# Antibody replacements against a molybdopterin synthase subunit

The target is the molybdopterin synthase sulfur carrier subunit from Micrococcales.

Target sequence: MATVTVRYFAAARAAAGGLDQETVEADTPESAFAALVATHGPELARVVGISSYLLDGVSLSREALGERVVGAVRIDVLPPFAGG

Starting antibody Fv, numbered sequentially along each chain: VH: DVQLQESGPSLVKPSQTLSLTCSVTGDSITNDIWSWIRKFPGNRLEYMGYVSSNGNPLYNPSLKSRISITRDTSKNQYYLDLNSVTTEDTATYYCANYLAEYWGQGTLVTVSA VL: DIVLTQSPATLSVTPGNSVSLSCRASQSVMFFLHWYQQKSHESPRLLIKFASELESGIPSRFSGSGSGTDFTLSINSVETEDFGMYFCQQILNSTYTFGGGTKLEIK

Predicted complex (target, then binder):
């Protein structure tokens, strides 16, 4: 189990009820996102699905979301900016 | 204990509106997102849409011209209206919450002249 | 939009043996994939949420794995009450598509 702090930006913040961040206990970034989607609902699932991510400031690929994290980590959820 | 129960007619004529009610007990409908799902003959499931905890609906694009999902928080109920039905709308209709932890028993609606 | 293809369509098994059911998505759904069981004349029952999380009250002989486009539901030591239909569903986008199902039947 890790203490995962998820920071929400732009559309992700709106989809998370306006929160700037939340902390959950999870083994992987994926399980952290699953818990947050269960709390906030389907719009957060959609936004997470189109976002990029940073793990402690370093690019986190979609393929790595299932890998274990330990200790205390921070994940930034960075949706693409809306194009006109 | 959250419980859901569908109610409404079992027979609807083509071109009419199919209207169903889901009664929710054990929690307020403002605390979750509530779905309608149907199962056709032949075991095919279709997600129809939901109404959010704020009362905003989202519909499967294949149905959006015919479907309305609404709620009444004072009765703790939410509703399905499906307009202009055909025999292809014959199905068992289920209500369920977003995470599908709770389901109604389902109600068979036959569309027939 | 997103199509889920389940295979096999029918799987015959002797009770006590283990099985795996496949769900393949036409495009990545990440981990936004649920598994359901539906027995005759019953409502669907959630087994696995978010690809691998066992739903409360579901026996531990059920497990889910995979991400992206390839997902597996595994049942260790199938019991007679496990026979029925199994469906996967994507919950990433607004169509919330179900797969066509796998029928698990006694061999």
């Amino acid at each position: 189990m890790a203490t995962v702090t998820v920071r929400y930006f732009a559309a992700a913040r709106a989809a998370a009820g306006g929160l700037d961040q939340e902390t959950v206990e999870a083994d992987t970034p994926e399980s952290a996102f699953a818990a947050l989607v269960a709390t906030h609902g389907p719009e957060l699932a959609r936004v997470v699905g189109i976002s990029s991510y940073l793990l402690d400031g370093v690019s986190l690929s979609r393929e790595a979301l299932g890998e274990r994290v330990v200790g205390a980590v921070r994940i930034d959820v960075l949706p693409p900016f809306a194009g006109g | 204990d959250v419980q859901l129960q569908e109610s409404g007619p079992s027979l609807v004529k083509p071109s009419q509106t199919l209207s169903l009610t889901c009664s929710v007990t054990g929690d307020s409908i403002t605390n979750d997102i509530w779905s309608w799902i149907r199962k056709f003959p032949g075991n095919r499931l279709e997600y129809m849409g939901y109404v959010s905890s704020n009362g905003n609906p989202l519909y499967n694009p294949s149905l959006k011209s015919r479907i309305s999902i609404t709620r009444d928080t004072s009765k703790n109920q939410y509703y399905l209206d499906l307009n202009s039905v055909t025999t292809e709308d014959t199905a068992t209709y289920y209500c369920a919450n977003y995470l599908a932890e709770y389901w109604g028993q389902g109600t068979l609606v036959t569309v027939s002249a | 939009d997103i199509v889920l293809t389940q295979s096999p369509a029918t799987l015959s098994v002797t009770p006590g043996n283990s099985v795996s059911l496949s769900c393949r998505a036409s495009q990545s759904v990440m981990f936004f994939l649920h598994w359901y069981q539906q027995k005759s004349h019953e409502s669907p029952r959630l087994l696995i949420k978010f690809a691998s999380e066992l739903e409360s009250g579901i026996p531990s002989r059920f497990s889910g794995s995979g991400s992206g486009t390839d997902f597996t539901l595994s049942i260790n030591s199938v019991e007679t009450e496990d026979f029925g239909m199994y469906f996967c569903q994507q919950i990433l986008n607004s169509t919330y598509t179900f797969g066509g199902g796998t029928k698990l039947e006694i061999k």

Nothing here has been assayed; structures and binding effects alike are computed predictions.

## Mutant 1

Q: Should we consider heavy-chain p.Ile33Pro/p.Tyr98Leu / light-chain p.Phe32Val a downgrade from the starting design, our template?

A: Yes, a large predicted downgrade, so the template stays. In it, heavy-chain Ile33 and Tyr98 meet target Pro42, while light-chain Phe32 covers target Val37, Ala45 and Val48. The mutant cannot be placed reliably. Shrinking two aromatic side chains may remove nonpolar contact, and proline may distort its loop.

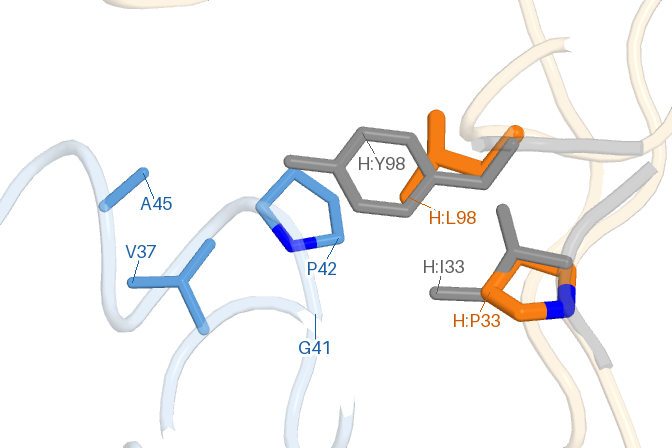
Heavy-chain p.Ile33Pro/p.Tyr98Leu overlaid on the template's pose, with old side chains gray, new ones orange, and target Val37, Gly41, Pro42 and Ala45 blue. Dashes in these pictures mark polar contacts in a single prediction; the discussion ignores those that don't recur across predictions.

## Mutant 2

Q: Quickly, does heavy-chain p.Ile33Tyr/p.Ser53Lys/p.Tyr98Phe make the antibody bind better?

A: Yes, predicted binding rises sharply, and this becomes the template. Heavy-chain Tyr33 covers target Gly41 and Pro42, where isoleucine reaches only Pro42. Heavy-chain Lys53 hydrogen-bonds to the target Thr39 backbone, whereas serine has no steady partner. Heavy-chain Phe98 gives up Gly41 but keeps Pro42, which light-chain Tyr96 now meets too. The broader ring and longer hydrogen-bond donor plausibly suit this exposed turn, though no replacement earns the credit alone.

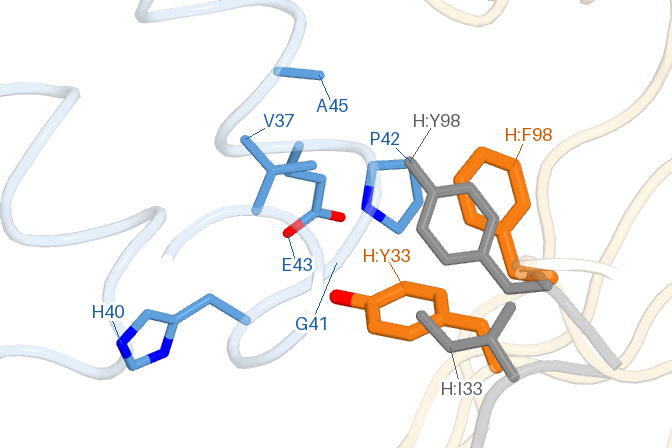
Heavy-chain p.Ile33Tyr/p.Tyr98Phe beside target His40, Gly41 and Pro42.

## Mutant 3

Q: We need a binder at least as good as the template. Does light-chain p.Met30Tyr/p.Phe32Tyr clear that bar?

A: No, it is predicted to fall far short. The template's light-chain Met30 rests against target Gly49, and its Phe32 against target Val37, Ala45 and Val48. No dependable mutant complex emerges. A rigid ring may crowd Gly49, or the added hydroxyl at position 32 may lack a partner on that greasy patch.

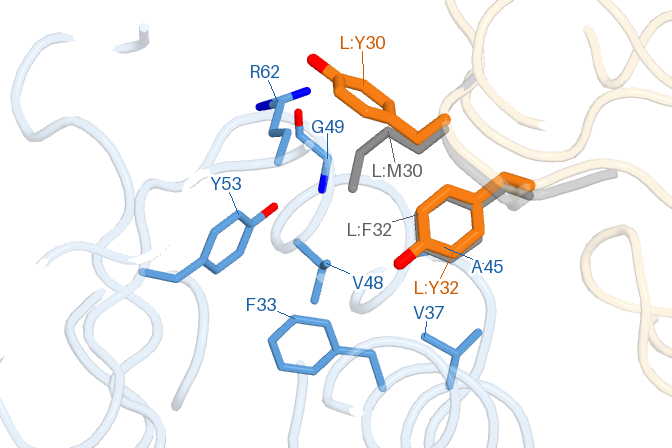
Light-chain p.Met30Tyr/p.Phe32Tyr overlaid on the template's pose near target Val37, Ala45, Val48 and Gly49.

## Mutant 4

Q: Does heavy-chain p.Phe98Tyr / light-chain p.Phe32Leu/p.Glu53Met damage binding?

A: It does; modelled binding suffers. Light-chain Leu32 keeps target Ala45 but loses both valines, suggesting that leucine cannot span the patch. Heavy-chain Tyr98 adds target Val37 and Gly41, and light-chain Met53 settles against target Ala34, which glutamate only grazes. Neighbouring contacts shift both ways, with light-chain Tyr96 leaving target Pro42. The gains apparently fail to cover the losses.

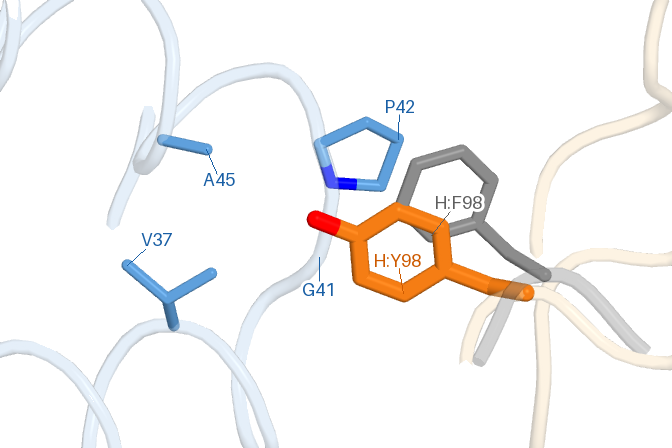
Heavy-chain p.Phe98Tyr beside target Val37, Gly41 and Pro42.

## Mutant 5

Q: Light-chain p.Glu53Gln/p.Glu55Gln and the template bind about equally. True or false?

A: False; the mutant is predicted to bind better and becomes the template. Light-chain position 53 still only brushes target Ser31 and Ala34, and position 55 still has no lasting contact, so contacts do not explain the gain. Removing two negative charges might ease repulsion from this acidic target.

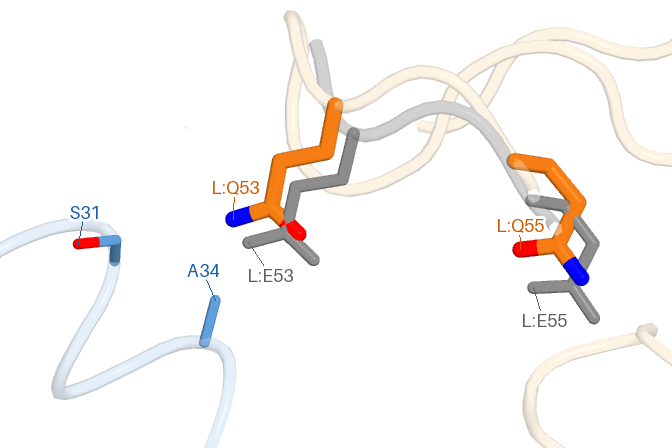
Light-chain p.Glu53Gln/p.Glu55Gln with target Ser31 and Ala34.

## Mutant 6

Q: Heavy-chain p.Tyr33His / light-chain p.Phe50Leu/p.Tyr96Trp: keep or toss?

A: Toss; computed binding worsens greatly. In the current template, heavy-chain Tyr33 covers target Gly41 and Pro42 and hydrogen-bonds to the His40 backbone. Light-chain Phe50 lies on target Ala34 and Val37, and light-chain Tyr96 on Pro42. The mutant's placement is uncertain, but histidine and leucine offer less reach, while tryptophan may crowd the proline.

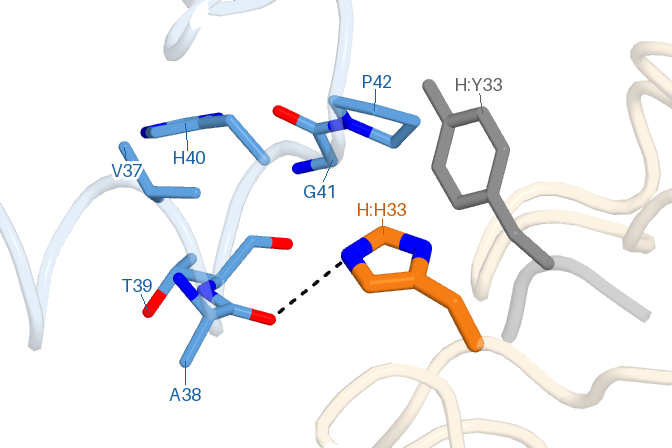
Heavy-chain p.Tyr33His beside target His40, Gly41 and Pro42.

## Mutant 7

Q: Would light-chain p.Phe31Lys/p.Phe32Trp count as a downgrade from the template?

A: Yes, a steep one in the prediction. Light-chain Phe31 spans target Glu30, Phe33 and Ala34, whereas lysine retains only Glu30. Light-chain Trp32 gains a hydrogen bond to the target Ala45 backbone but loses Val37, and light-chain Leu92 settles onto target Gly49. Nonpolar coverage of the helix seems worth more than these additions.

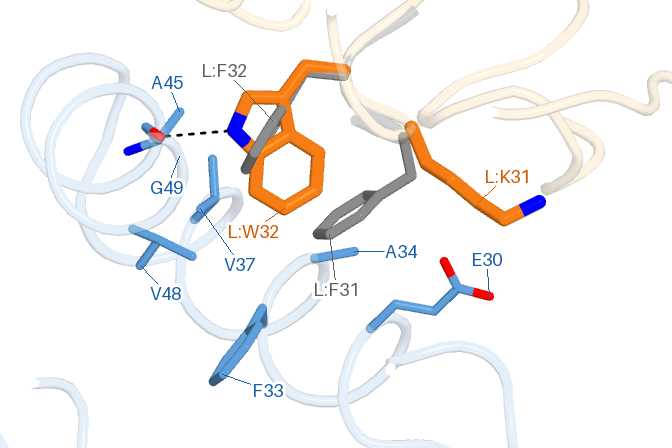
Light-chain p.Phe31Lys/p.Phe32Trp with target Glu30, Phe33, Ala34, Val37 and Ala45.

## Mutant 8

Q: Briefly, does heavy-chain p.Tyr50His / light-chain p.Leu92Ile improve binding?

A: No, it is expected to bind worse. Heavy-chain Tyr50 presses on target Pro42, but histidine merely skims Pro42 and Glu43. Light-chain Ile92 firms up a marginal contact with target Gly49, and heavy-chain Phe98 adds target Val37 and Gly41. A looser enclosure of the proline may outweigh both.

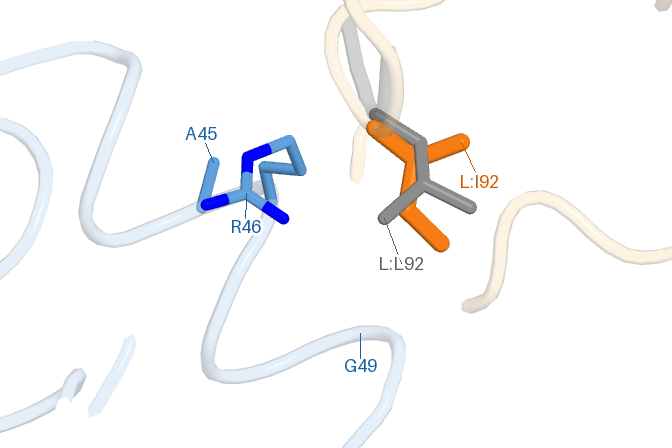
Light-chain p.Leu92Ile near target Ala45, Arg46 and Gly49.

## Mutant 9

Q: Does heavy-chain p.Tyr50Leu / light-chain p.Phe50Leu at least match the template?

A: No, predicted binding falls far below it. The template's heavy-chain ring meets target Pro42, and its light-chain ring meets target Ala34 and Val37. Without a trustworthy mutant structure, we can only infer that leucine's hydrophobicity cannot replace a broad aromatic face at one or both sites.

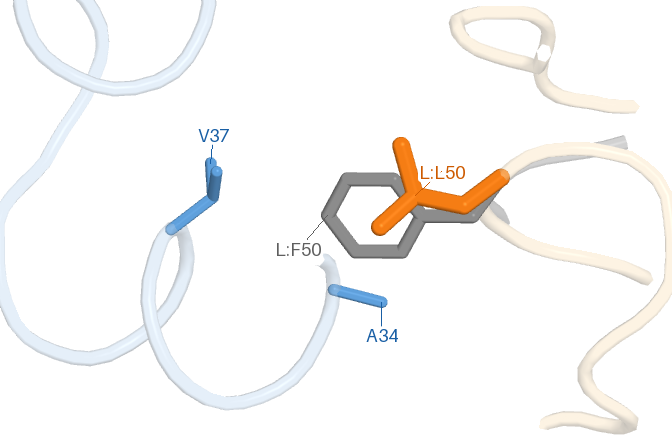
Light-chain p.Phe50Leu beside target Ala34 and Val37.

## Mutant 10

Q: In your assessment, does heavy-chain p.Phe98Asp / light-chain p.Phe32Asp harm binding?

A: It does; predicted binding suffers severely. Heavy-chain Phe98 normally touches target Pro42, and light-chain Phe32 the target's Val37, Ala45 and Val48. The mutant finds no convincing pose, probably because burying carboxylates against nonpolar surfaces strips away their water without compensation.

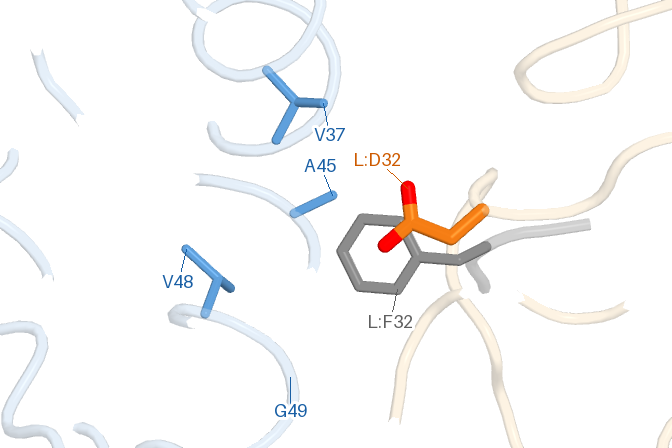
Light-chain p.Phe32Asp with target Val37, Ala45 and Val48.

## Mutant 11

Q: Heavy-chain p.Tyr33Thr/p.Phe98Ser / light-chain p.Tyr96Leu binds about as well as the template. True or false?

A: False; modelled binding is worse. Heavy-chain Thr33 and Ser98 still reach target Pro42, but position 33 loses target Gly41 and the His40 backbone hydrogen bond. Light-chain Leu96 lets go of Pro42. Smaller side chains apparently touch this turn without wrapping it as well.

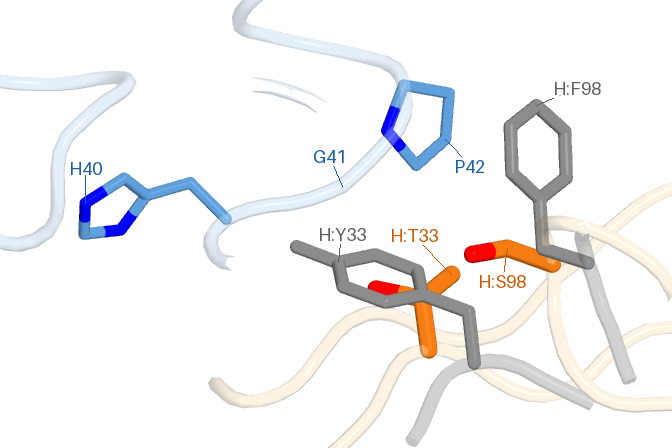
Heavy-chain p.Tyr33Thr/p.Phe98Ser around target His40, Gly41 and Pro42.

## Mutant 12

Q: Heavy-chain p.Ala100Gly / light-chain p.Met30Ile/p.Thr95Pro: keep or toss, binding-wise?

A: Keep; predicted binding improves, making this the template. Light-chain Ile30 meets target Gly49 as methionine does, neither of the other positions holds a target contact before or after, and light-chain Tyr96 loses target Pro42. The contacts leave the gain unexplained, though glycine and proline could alter the loops' preferred shapes.

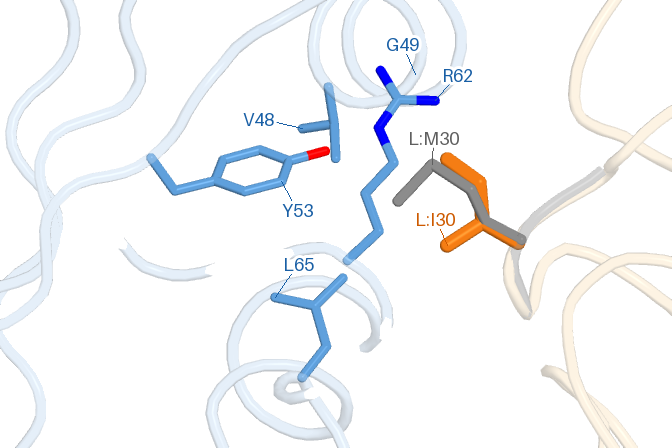
Light-chain p.Met30Ile near target Val48, Gly49, Tyr53 and Leu65.

## Mutant 13

Q: Should heavy-chain p.Phe98Met / light-chain p.Leu92Met be considered a step down?

A: Yes, a large predicted step down. Heavy-chain Met98 retains target Pro42, and light-chain Met92 rests on target Gly49, which leucine only grazes. These contacts do not account for the drop; flexible methionines may cost more to hold in place.

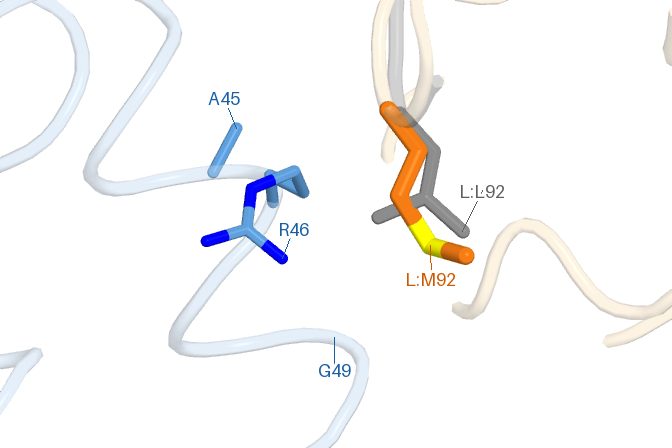
Light-chain p.Leu92Met beside target Ala45, Arg46 and Gly49.

## Mutant 14

Q: A quick one: does heavy-chain p.Phe98Leu/p.Leu99Phe strengthen binding?

A: No, computed binding is much weaker. Heavy-chain position 98 keeps target Pro42, while position 99 shifts from target Ala38 to Val37. The swap preserves composition, suggesting that the placement of each shape matters beyond overall hydrophobicity.

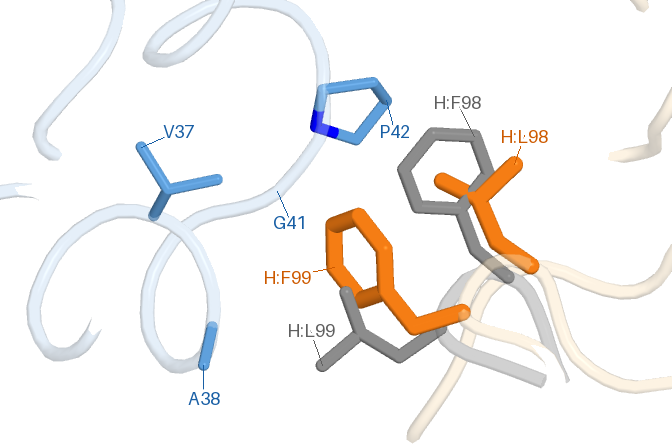
Heavy-chain p.Phe98Leu/p.Leu99Phe with target Val37, Ala38 and Pro42.

## Mutant 15

Q: With the template as our bar, does heavy-chain p.Leu99Ile / light-chain p.Phe31His/p.Leu92Phe clear it?

A: No, it is predicted to miss widely. In the template, heavy-chain Leu99 meets target Ala38, light-chain Phe31 covers target Glu30, Phe33, Ala34 and Leu65, and light-chain Leu92 skims target Ala45, Arg46 and Gly49. The mutant has no reliable placement. Polar histidine may suit its patch poorly, and altered branching or bulk could contribute.

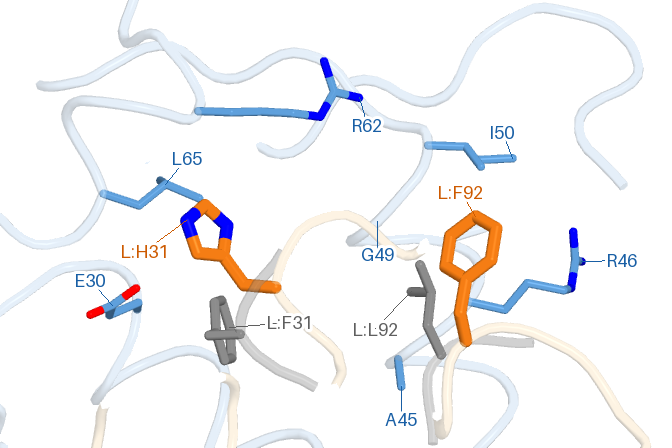
Light-chain p.Phe31His/p.Leu92Phe near target Glu30, Ala45, Gly49 and Leu65.

## What the target wants

The best design is mutant 12, predicted to bind far better than the start. It carries heavy-chain p.Ile33Tyr/p.Ser53Lys/p.Tyr98Phe/p.Ala100Gly and light-chain p.Met30Ile/p.Glu53Gln/p.Glu55Gln/p.Thr95Pro, and its interface is modelled with confidence.

Final sequence: VH: DVQLQESGPSLVKPSQTLSLTCSVTGDSITNDYWSWIRKFPGNRLEYMGYVSKNGNPLYNPSLKSRISITRDTSKNQYYLDLNSVTTEDTATYYCANFLGEYWGQGTLVTVSA VL: DIVLTQSPATLSVTPGNSVSLSCRASQSVIFFLHWYQQKSHESPRLLIKFASQLQSGIPSRFSGSGSGTDFTLSINSVETEDFGMYFCQQILNSPYTFGGGTKLEIK

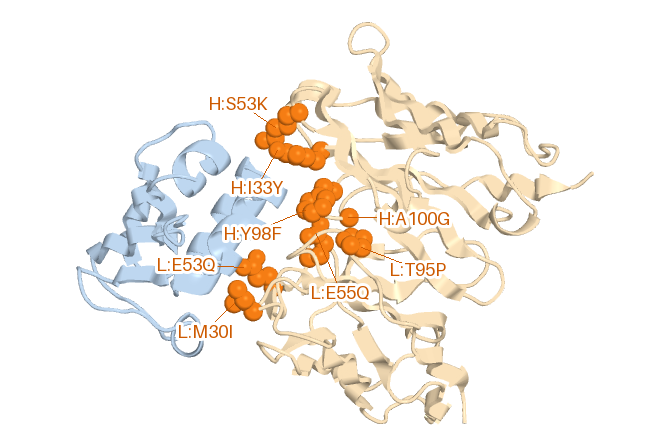
The final complex, with the target pale blue, the antibody pale orange and side chains that differ from the start as orange spheres.

The predictions favor aromatic rings around target Pro42, supplied by heavy-chain Tyr33, Tyr50 and Phe98. Beside them, heavy-chain Lys53 donates a hydrogen bond to the target Thr39 backbone, and aliphatic heavy-chain Leu99 covers target Ala38.

Along the target's helices, they favor phenylalanines at light-chain positions 31, 32 and 50, covering target Phe33, Ala34, Val37, Ala45 and Val48. Light-chain Ile30 adds a nonpolar contact with target Gly49, and neutral glutamines are preferred to the glutamate pair at light-chain positions 53 and 55.

The predictions argue against shrinking the central rings, replacing them with charged residues or trading their coverage for a new contact elsewhere. Even tyrosine and tryptophan at light-chain position 32 appear only in mutants that fare much worse. Because every mutant combines replacements, each single-position preference remains an inference.